A tyrosine sits amid the site on this SnoaL-like domain-containing protein, on a helix that also presents an isoleucine, an aspartate and a lysine. Nearby are a loop with exposed hydrogen-bonding groups and a methionine-bearing helix near the C-terminus.

The target sequence is: MTMTGLDAWYGYMKSHDLGALRELLHPDAVFESPVVHTPQRGRDITFKYLASAEKVLGGPGFKYVGEWRNATGAVLEFENEIDGIKLNGVDIITFDDSGLITHFKVMVRPLKAINLLHRLMGEQLAAMSKPS

The starting design, a 66-residue minibinder, is: SPEFEEKDRNFALIISYEHQFGQKAQENPGITDGDERRFNELFQEAAANPLSEEAIQALLDYLESL

In silico complex, binder last:
């Protein structure tokens, strides 16, 4: 289950295929951001945040540098550099028995990187919405 | 479908309000744990009902009251 779900996640990370991303998510998936407290519950809101995060983090500087797994999930350590600020963080991912993502939690260091992501994600999300 | 596209835009809007709350809470030490709990209740209601203009407006109104 972890092997199947994790392989599919890495496949998405290589292809950048948003359709593949959506198919990875359990209907009740929960996303936990490194910058806001409230969990984002449901596949559609989780998908929207992850798709937006790809636009912010998904450049050529992104790389996974570590991987720990057990029967139900994985911790994937990543590095990136955006606007001259180095980021280091982890994706903590839980899979169900069929390999669908049920939880996706992100943690980031250092403080300057957290503040950068807070601003960039807010700007990206605002750009992707149109107030009526 | 137009309904799917509206839902997608509304999720971006709802999450953007959560980011704005985070910024306000960082800048204003007067925002309490109670304020955060109330904001989170309204956020969850809007996220569960992304086509409800009423739920989204209630979230925005509360955010702006802080």

Every structure and outcome here is a computational prediction, and none has been tested at the bench.

The binder's first helix supplies most of the starting interface. Its K7 and D8 form salt bridges with target D44 and K48, F11 and I15 lie against target I45, and E18 hydrogen bonds to the target loop at T38 and Q40. Binder H19 reaches from that tyrosine, target Y49, to the helix carrying target H118. The second helix meets the loop through binder N40 and F43. Each step edits the incumbent, the best binder so far, and is compared with it.

The first step combines F11→E and S16→A, and it underperforms in silico. No reliable pose emerges. The original phenylalanine rests against target D44, I45 and K48, so a glutamate may both sacrifice nonpolar contact and repel the aspartate. Binder S16, which touches target L125, could also contribute.

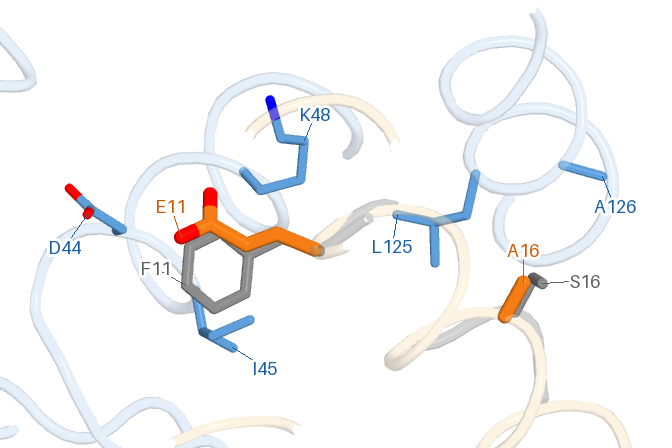
F11→E and S16→A near target D44, I45, K48 and L125, with old side chains in gray, new ones in orange and target residues in blue. The close-ups each come from a single predicted structure, whose polar contacts are dashed; the text follows the consensus of the predictions, so the two can differ.

With R9→T and E36→T, the design underperforms badly in silico and cannot be placed with confidence. In the incumbent, R9 leans on target K130, while E36 on the second helix only grazes target H37. Such modest contacts do not explain so large a drop.

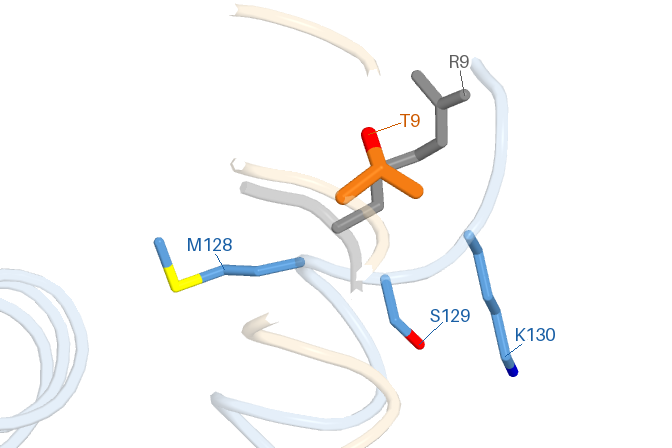
R9→T beside target M128, S129 and K130.

H19→W with Q26→S performs about level with the incumbent in silico and is not kept. The tryptophan preserves the hydrogen bonds to target H118 and reaches target S33 and V35, but leaves V36, G122 and L125. The hydrogen bond to target Y49 passes to binder E18, which lets go of target T38, and binder K7 loses its salt bridge. Binder position 26 has little contact to lose. Gains and losses may simply cancel.

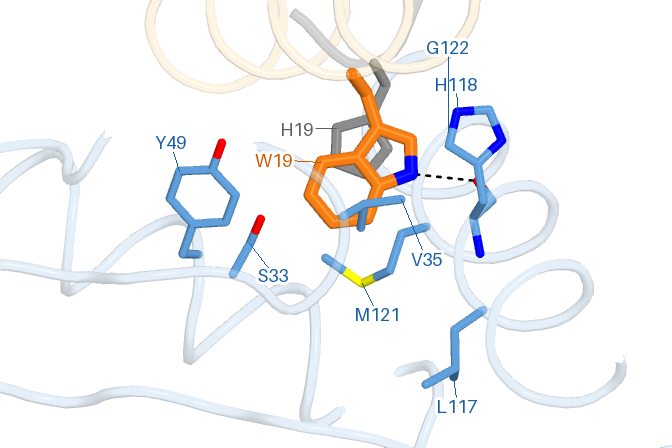
H19→W among target S33, V35, Y49, H118 and M121.

Pairing F11→T with Q23→N gives a variant that underperforms in silico. Its pose is uncertain, but threonine is short, β-branched and a weak helix former, so it probably covers target I45 and K48 less well than the ring does. Binder Q23 only brushes target H118 in the incumbent.

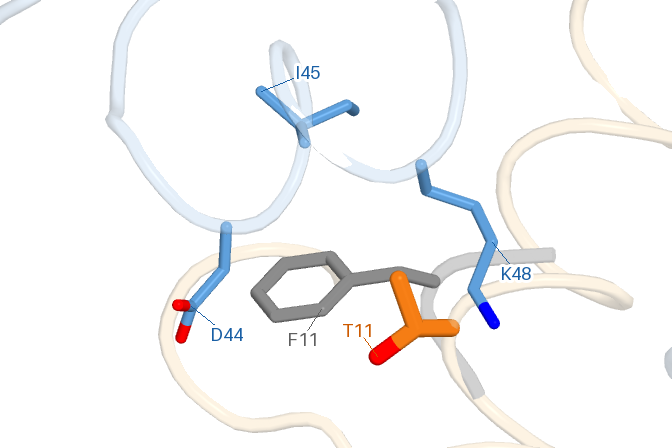
F11→T facing target D44, I45 and K48.

The combination of L13→R, E18→K and N40→L underperforms by a wide margin in silico, leaving no trustworthy pose. Binder E18 and N40 both hydrogen bond to target T38, so reversing one charge and making the other residue nonpolar plausibly undoes the hold on the loop. The contact between binder L13 and target S129 is also at stake.

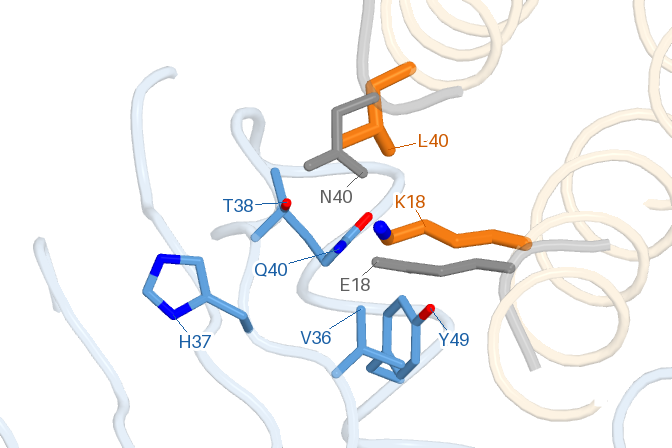
E18→K and N40→L at the target loop around V36, T38 and Q40.

R9→Y and E18→Y together underperform severely in silico. With the placement unresolved, I can only infer that a tyrosine fits poorly where the glutamate accepts hydrogen bonds from target T38 and Q40. Replacing the arginine beside target K130 may matter just as much.

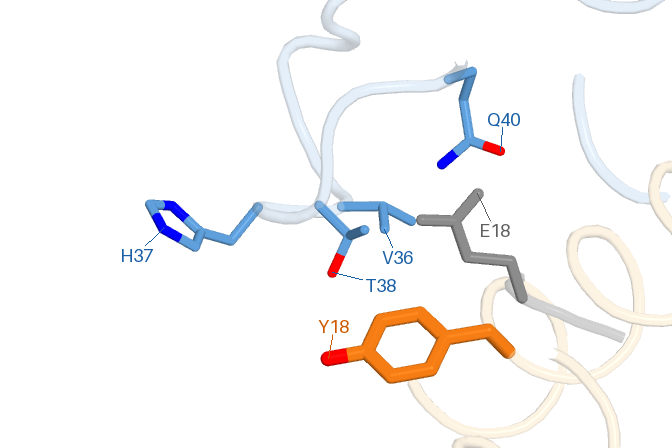
E18→Y next to target V36, H37, T38 and Q40.

Next come D8→N and A47→L, which underperform heavily in silico and yield no dependable complex. Asparagine keeps the aspartate's shape but cannot form its salt bridge with target K48. Leucine adds bulk where binder A47 just reaches target I45, and either change could be responsible.

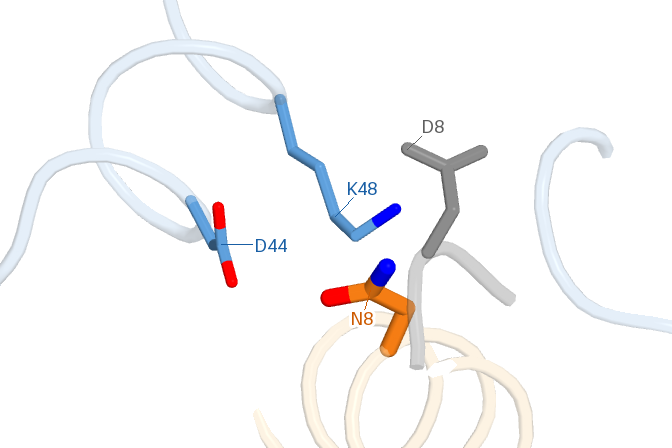
D8→N alongside target D44 and K48.

A variant carrying F11→Y, Q44→S and A47→Y greatly underperforms in silico. Binder positions 11 and 47 both lie near target I45, so two tyrosines might crowd that spot, though there is no credible pose to confirm it. The original binder Q44 makes only glancing contact with target T38.

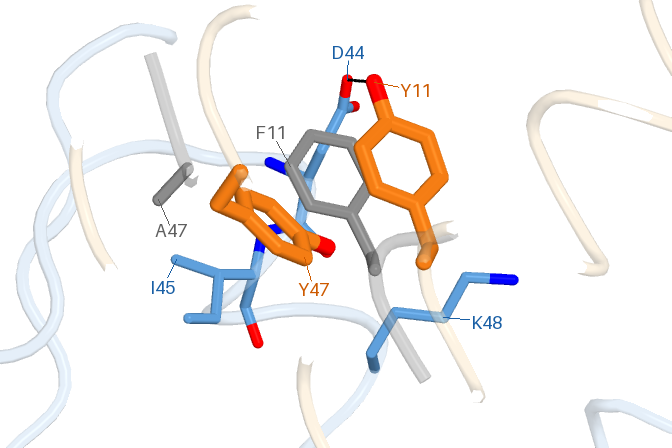
F11→Y and A47→Y around target D44, I45 and K48.

After S16→T, E18→A and H19→A, the binder underperforms sharply in silico and has no settled position. The alanines remove the side chains that hydrogen bond to target T38, Q40 and Y49, along with the ring lying against target H118, M121 and L125. That seems enough to account for the result, although the threonine beside target L125 is not tested separately.

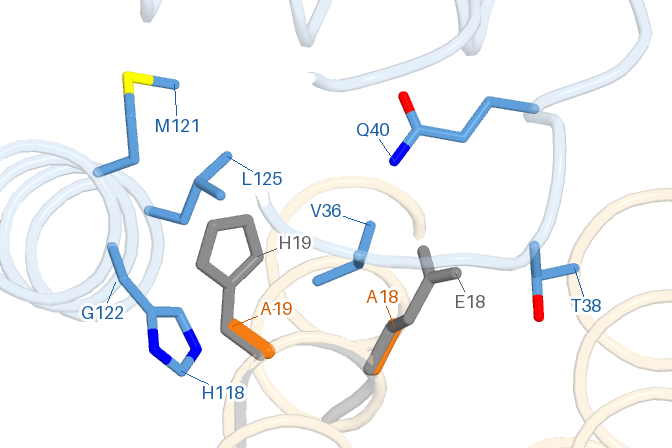
H19→A and E18→A laid onto the incumbent's pose, near target V36, T38, Q40, H118 and L125.

The step with G22→L, Q26→E and F43→L underperforms in silico, and its pose is again doubtful. Binder G22 and Q26 scarcely reach target H118, whereas binder F43 rests on target T38 and Q40. Losing that aromatic surface is one possible cause, and new bulk in place of the glycine is another.

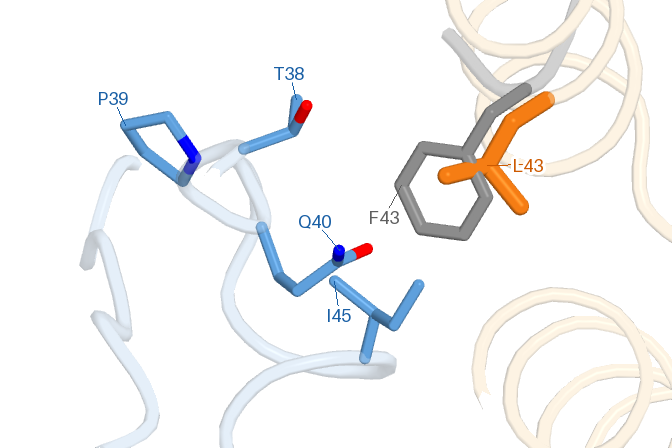
F43→L beside target T38, P39, Q40 and I45.

Pairing D8→M with E18→Q gives a variant that outperforms the incumbent in silico and replaces it. Methionine gives up the salt bridge to target K48 and lies across target D44, F47 and K48, suggesting that this charged patch offers usable nonpolar surface. Glutamine keeps the contact with target V36 and the hydrogen bonds to Q40 and the T38 backbone, losing the one to the T38 side chain. Binder I15 slips off target K48, and binder F43 off target Q40. The gain belongs to the pair, since neither edit is tried alone.

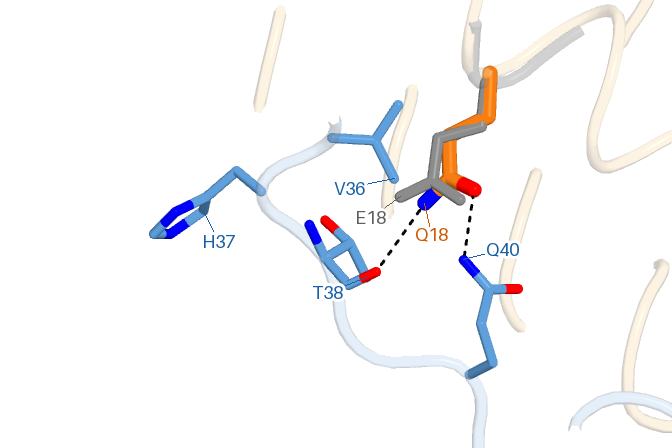
E18→Q against target V36, H37, T38 and Q40.

On this background, F11→R, H19→F and N40→D underperform markedly in silico. The arginine forms a salt bridge with target D44, but binder K7 loses its own, and position 11 no longer touches target K48. Phenylalanine makes broad contact from target V35 to L125 without the histidine's side-chain hydrogen bonds, and binder D40 still bonds to target T38. The contacts do not readily explain the size of the loss.

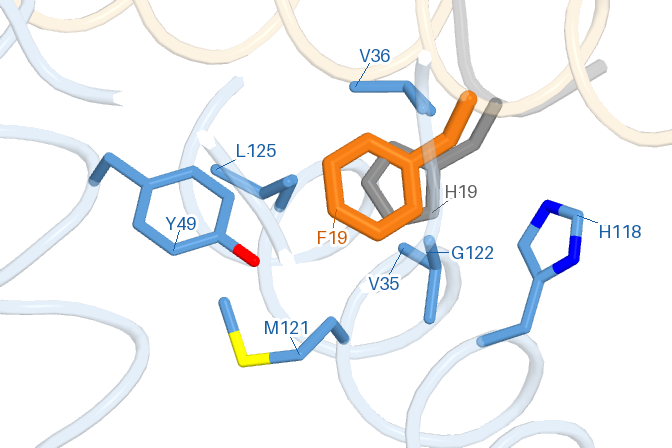
H19→F among target V35, V36, Y49, H118, M121 and L125.

With F11→L and I15→L, the design outperforms the incumbent in silico, and both edits carry forward. Binder L11 meets target D44, I45 and K48 just as the ring did. Binder L15 keeps target Q40, I45, Y49 and L125 and regains K48, while binder R9 and A12 lose touch with target K130 and L125, respectively. The contacts change little, so the benefit may come from a subtler fit or from leucine's strong preference for helices.

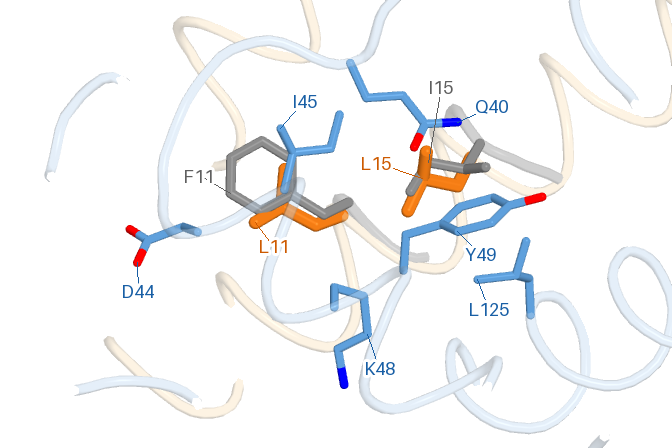
I15→L and F11→L facing target Q40, D44, I45, K48, Y49 and L125.

A12→K with H19→S underperforms drastically in silico, with no convincing pose. Binder A12 is tucked among target K48, M128 and S129, where a lysine would probably be cramped and close to a like charge. Serine, meanwhile, looks too short to span target Y49 and H118 as the histidine does.

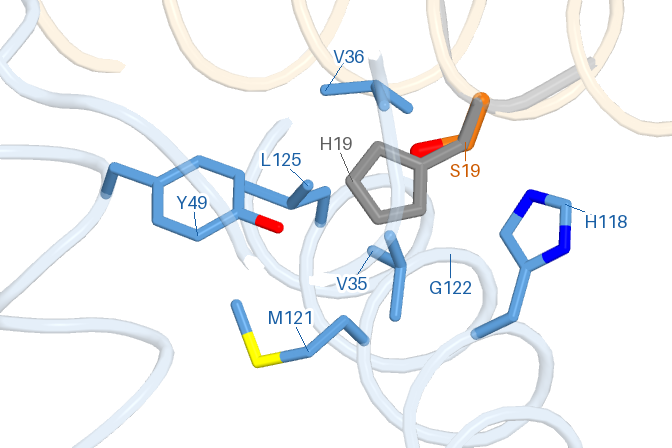
H19→S laid onto the incumbent's pose, near target V36, Y49, H118 and M121.

A variant carrying H19→R and G22→Y underperforms by a large margin in silico. Arginine touches only target H118 and G122, giving up the histidine's hydrogen bonds and its contacts with target V36, Y49, M121 and L125. A charged group probably sits poorly among those largely nonpolar side chains. The tyrosine reaches target V36 and hydrogen bonds to T38, but new contacts alone do not make a better design.

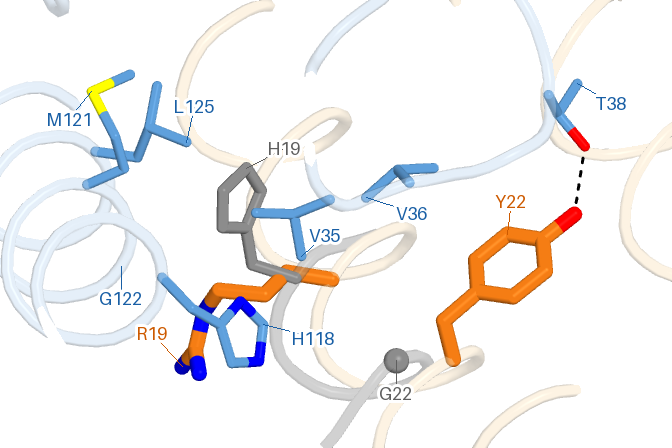
H19→R and G22→Y with target V36, T38, H118, M121 and G122.

L15→Q and Q18→N together underperform in silico. Binder Q15 hydrogen bonds to target Q40 and the I45 backbone, but it leaves target K48 and puts an amide against I45, Y49 and L125, where shedding water is likely to be costly. Binder N18, one methylene shorter than before, still touches target V36 but makes none of the glutamine's hydrogen bonds to the loop.

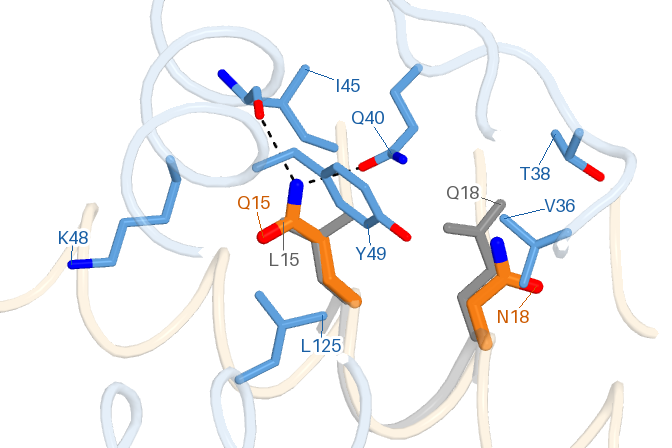
L15→Q and Q18→N near target V36, T38, Q40, I45 and Y49.

The step with R9→F, L13→Y and A47→L underperforms badly in silico and gives no reliable placement. In the incumbent, R9 and L13 both lie against target S129, with the arginine also reaching target P131, and rigid rings may suit that tail poorly. A47→L has now appeared in two large losses, though never by itself.

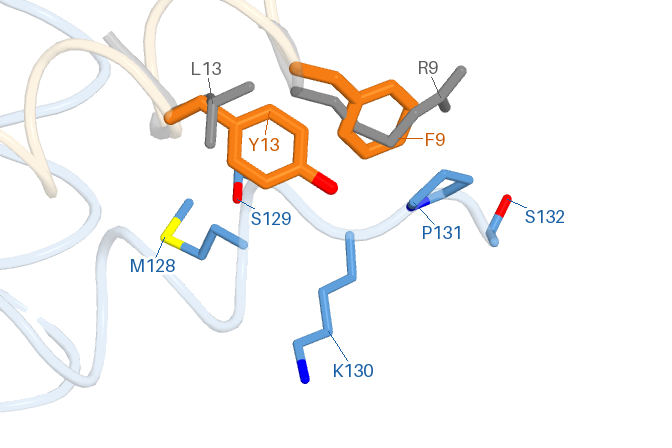
R9→F and L13→Y along target M128, S129, K130, P131 and S132.

After F4→S and H19→A, the binder underperforms in silico. Serine loses the phenylalanine's contact with target R22. Alanine retains only the hydrogen bond from its backbone to target H118, leaving the space by target M121 and L125 unfilled. Binder Q23 engages target H118 and binder F43 returns to target Q40, apparently without making up for the lost packing.

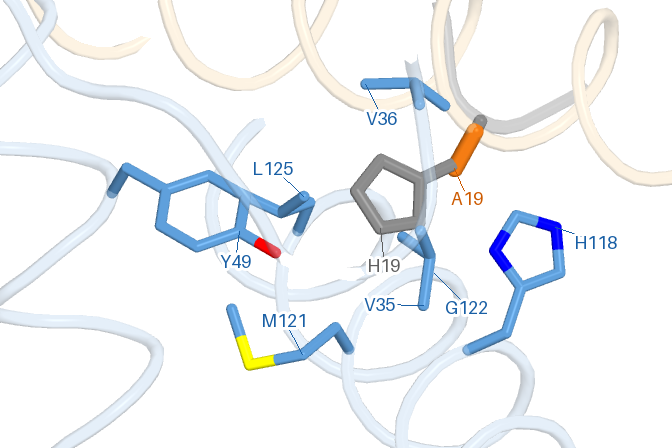
H19→A facing target V36, Y49, H118, M121 and L125.

The combination of F4→Y, H19→L and Q44→Y outperforms the incumbent in silico and takes its place. Binder Y4 hydrogen bonds to target R22. Binder L19 gives up target V36 and Y49 but stays against H118, M121, G122 and L125 and keeps the bond from its own backbone to target H118, so the histidine's side-chain hydrogen bonds appear dispensable here. On the second helix, binder Y44 lies against target T38 and R41 and hydrogen bonds to the P39 backbone, where glutamine hardly made contact. Binder A12 also regains target L125. Any of the three edits could carry the gain.

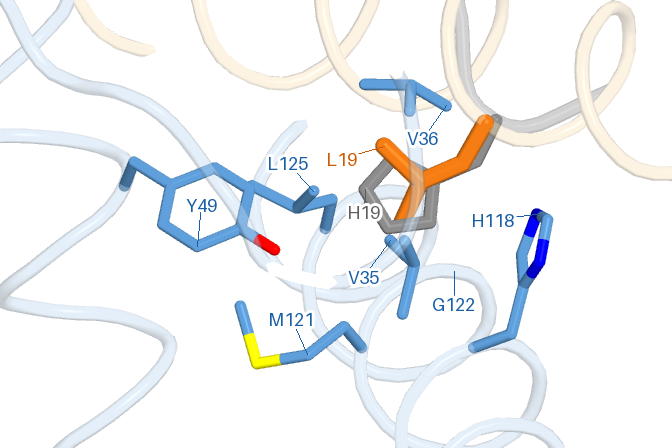
H19→L among target V36, Y49, H118, M121, G122 and L125.

That variant is the best of the series. It carries F4→Y, D8→M, F11→L, I15→L, E18→Q, H19→L and Q44→Y, far outperforms the start in silico, and has a confidently predicted interface.

Its sequence is: SPEYEEKMRNLALILSYQLQFGQKAQENPGITDGDERRFNELFYEAAANPLSEEAIQALLDYLESL

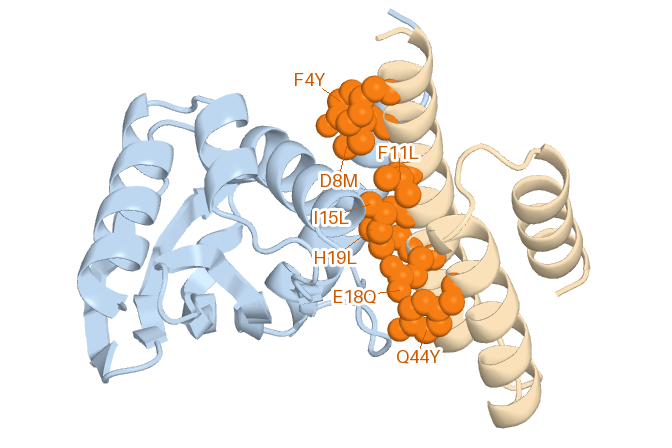
The whole final complex, with the target in pale blue, the binder in pale orange and side chains that differ from the start as orange spheres.

For this target, the predictions favor a helix with a mostly aliphatic face. Binder M8 covers target F47 and K48, binder L11 and L15 gather around target I45, and binder L19 fills the space by target H118, M121 and L125. Histidine also serves at position 19, as does tryptophan in its one variant. Small residues at binder positions 12 and 16 sit close against target L125. Polar contacts border this face: binder Q18 is long enough to hydrogen bond to the target loop, binder K7 pairs with target D44, and binder Y4 bonds to target R22. Binder R9 lies along the target's tail, while the second helix brings F43 to target I45 and both N40 and Y44 to the loop.

What to avoid is less certain, because every edit comes with others. The predictions disfavor variants with polar or charged residues at binder positions 11 and 15, with alanine, asparagine, lysine or tyrosine at 18, and with alanine, serine, arginine or phenylalanine at 19. The same holds for those that replace binder R9 or enlarge binder A12 or A47. Overall, they favor close-fitting nonpolar side chains along the middle of the interface, with hydrogen bonds to the target loop preserved at its edge.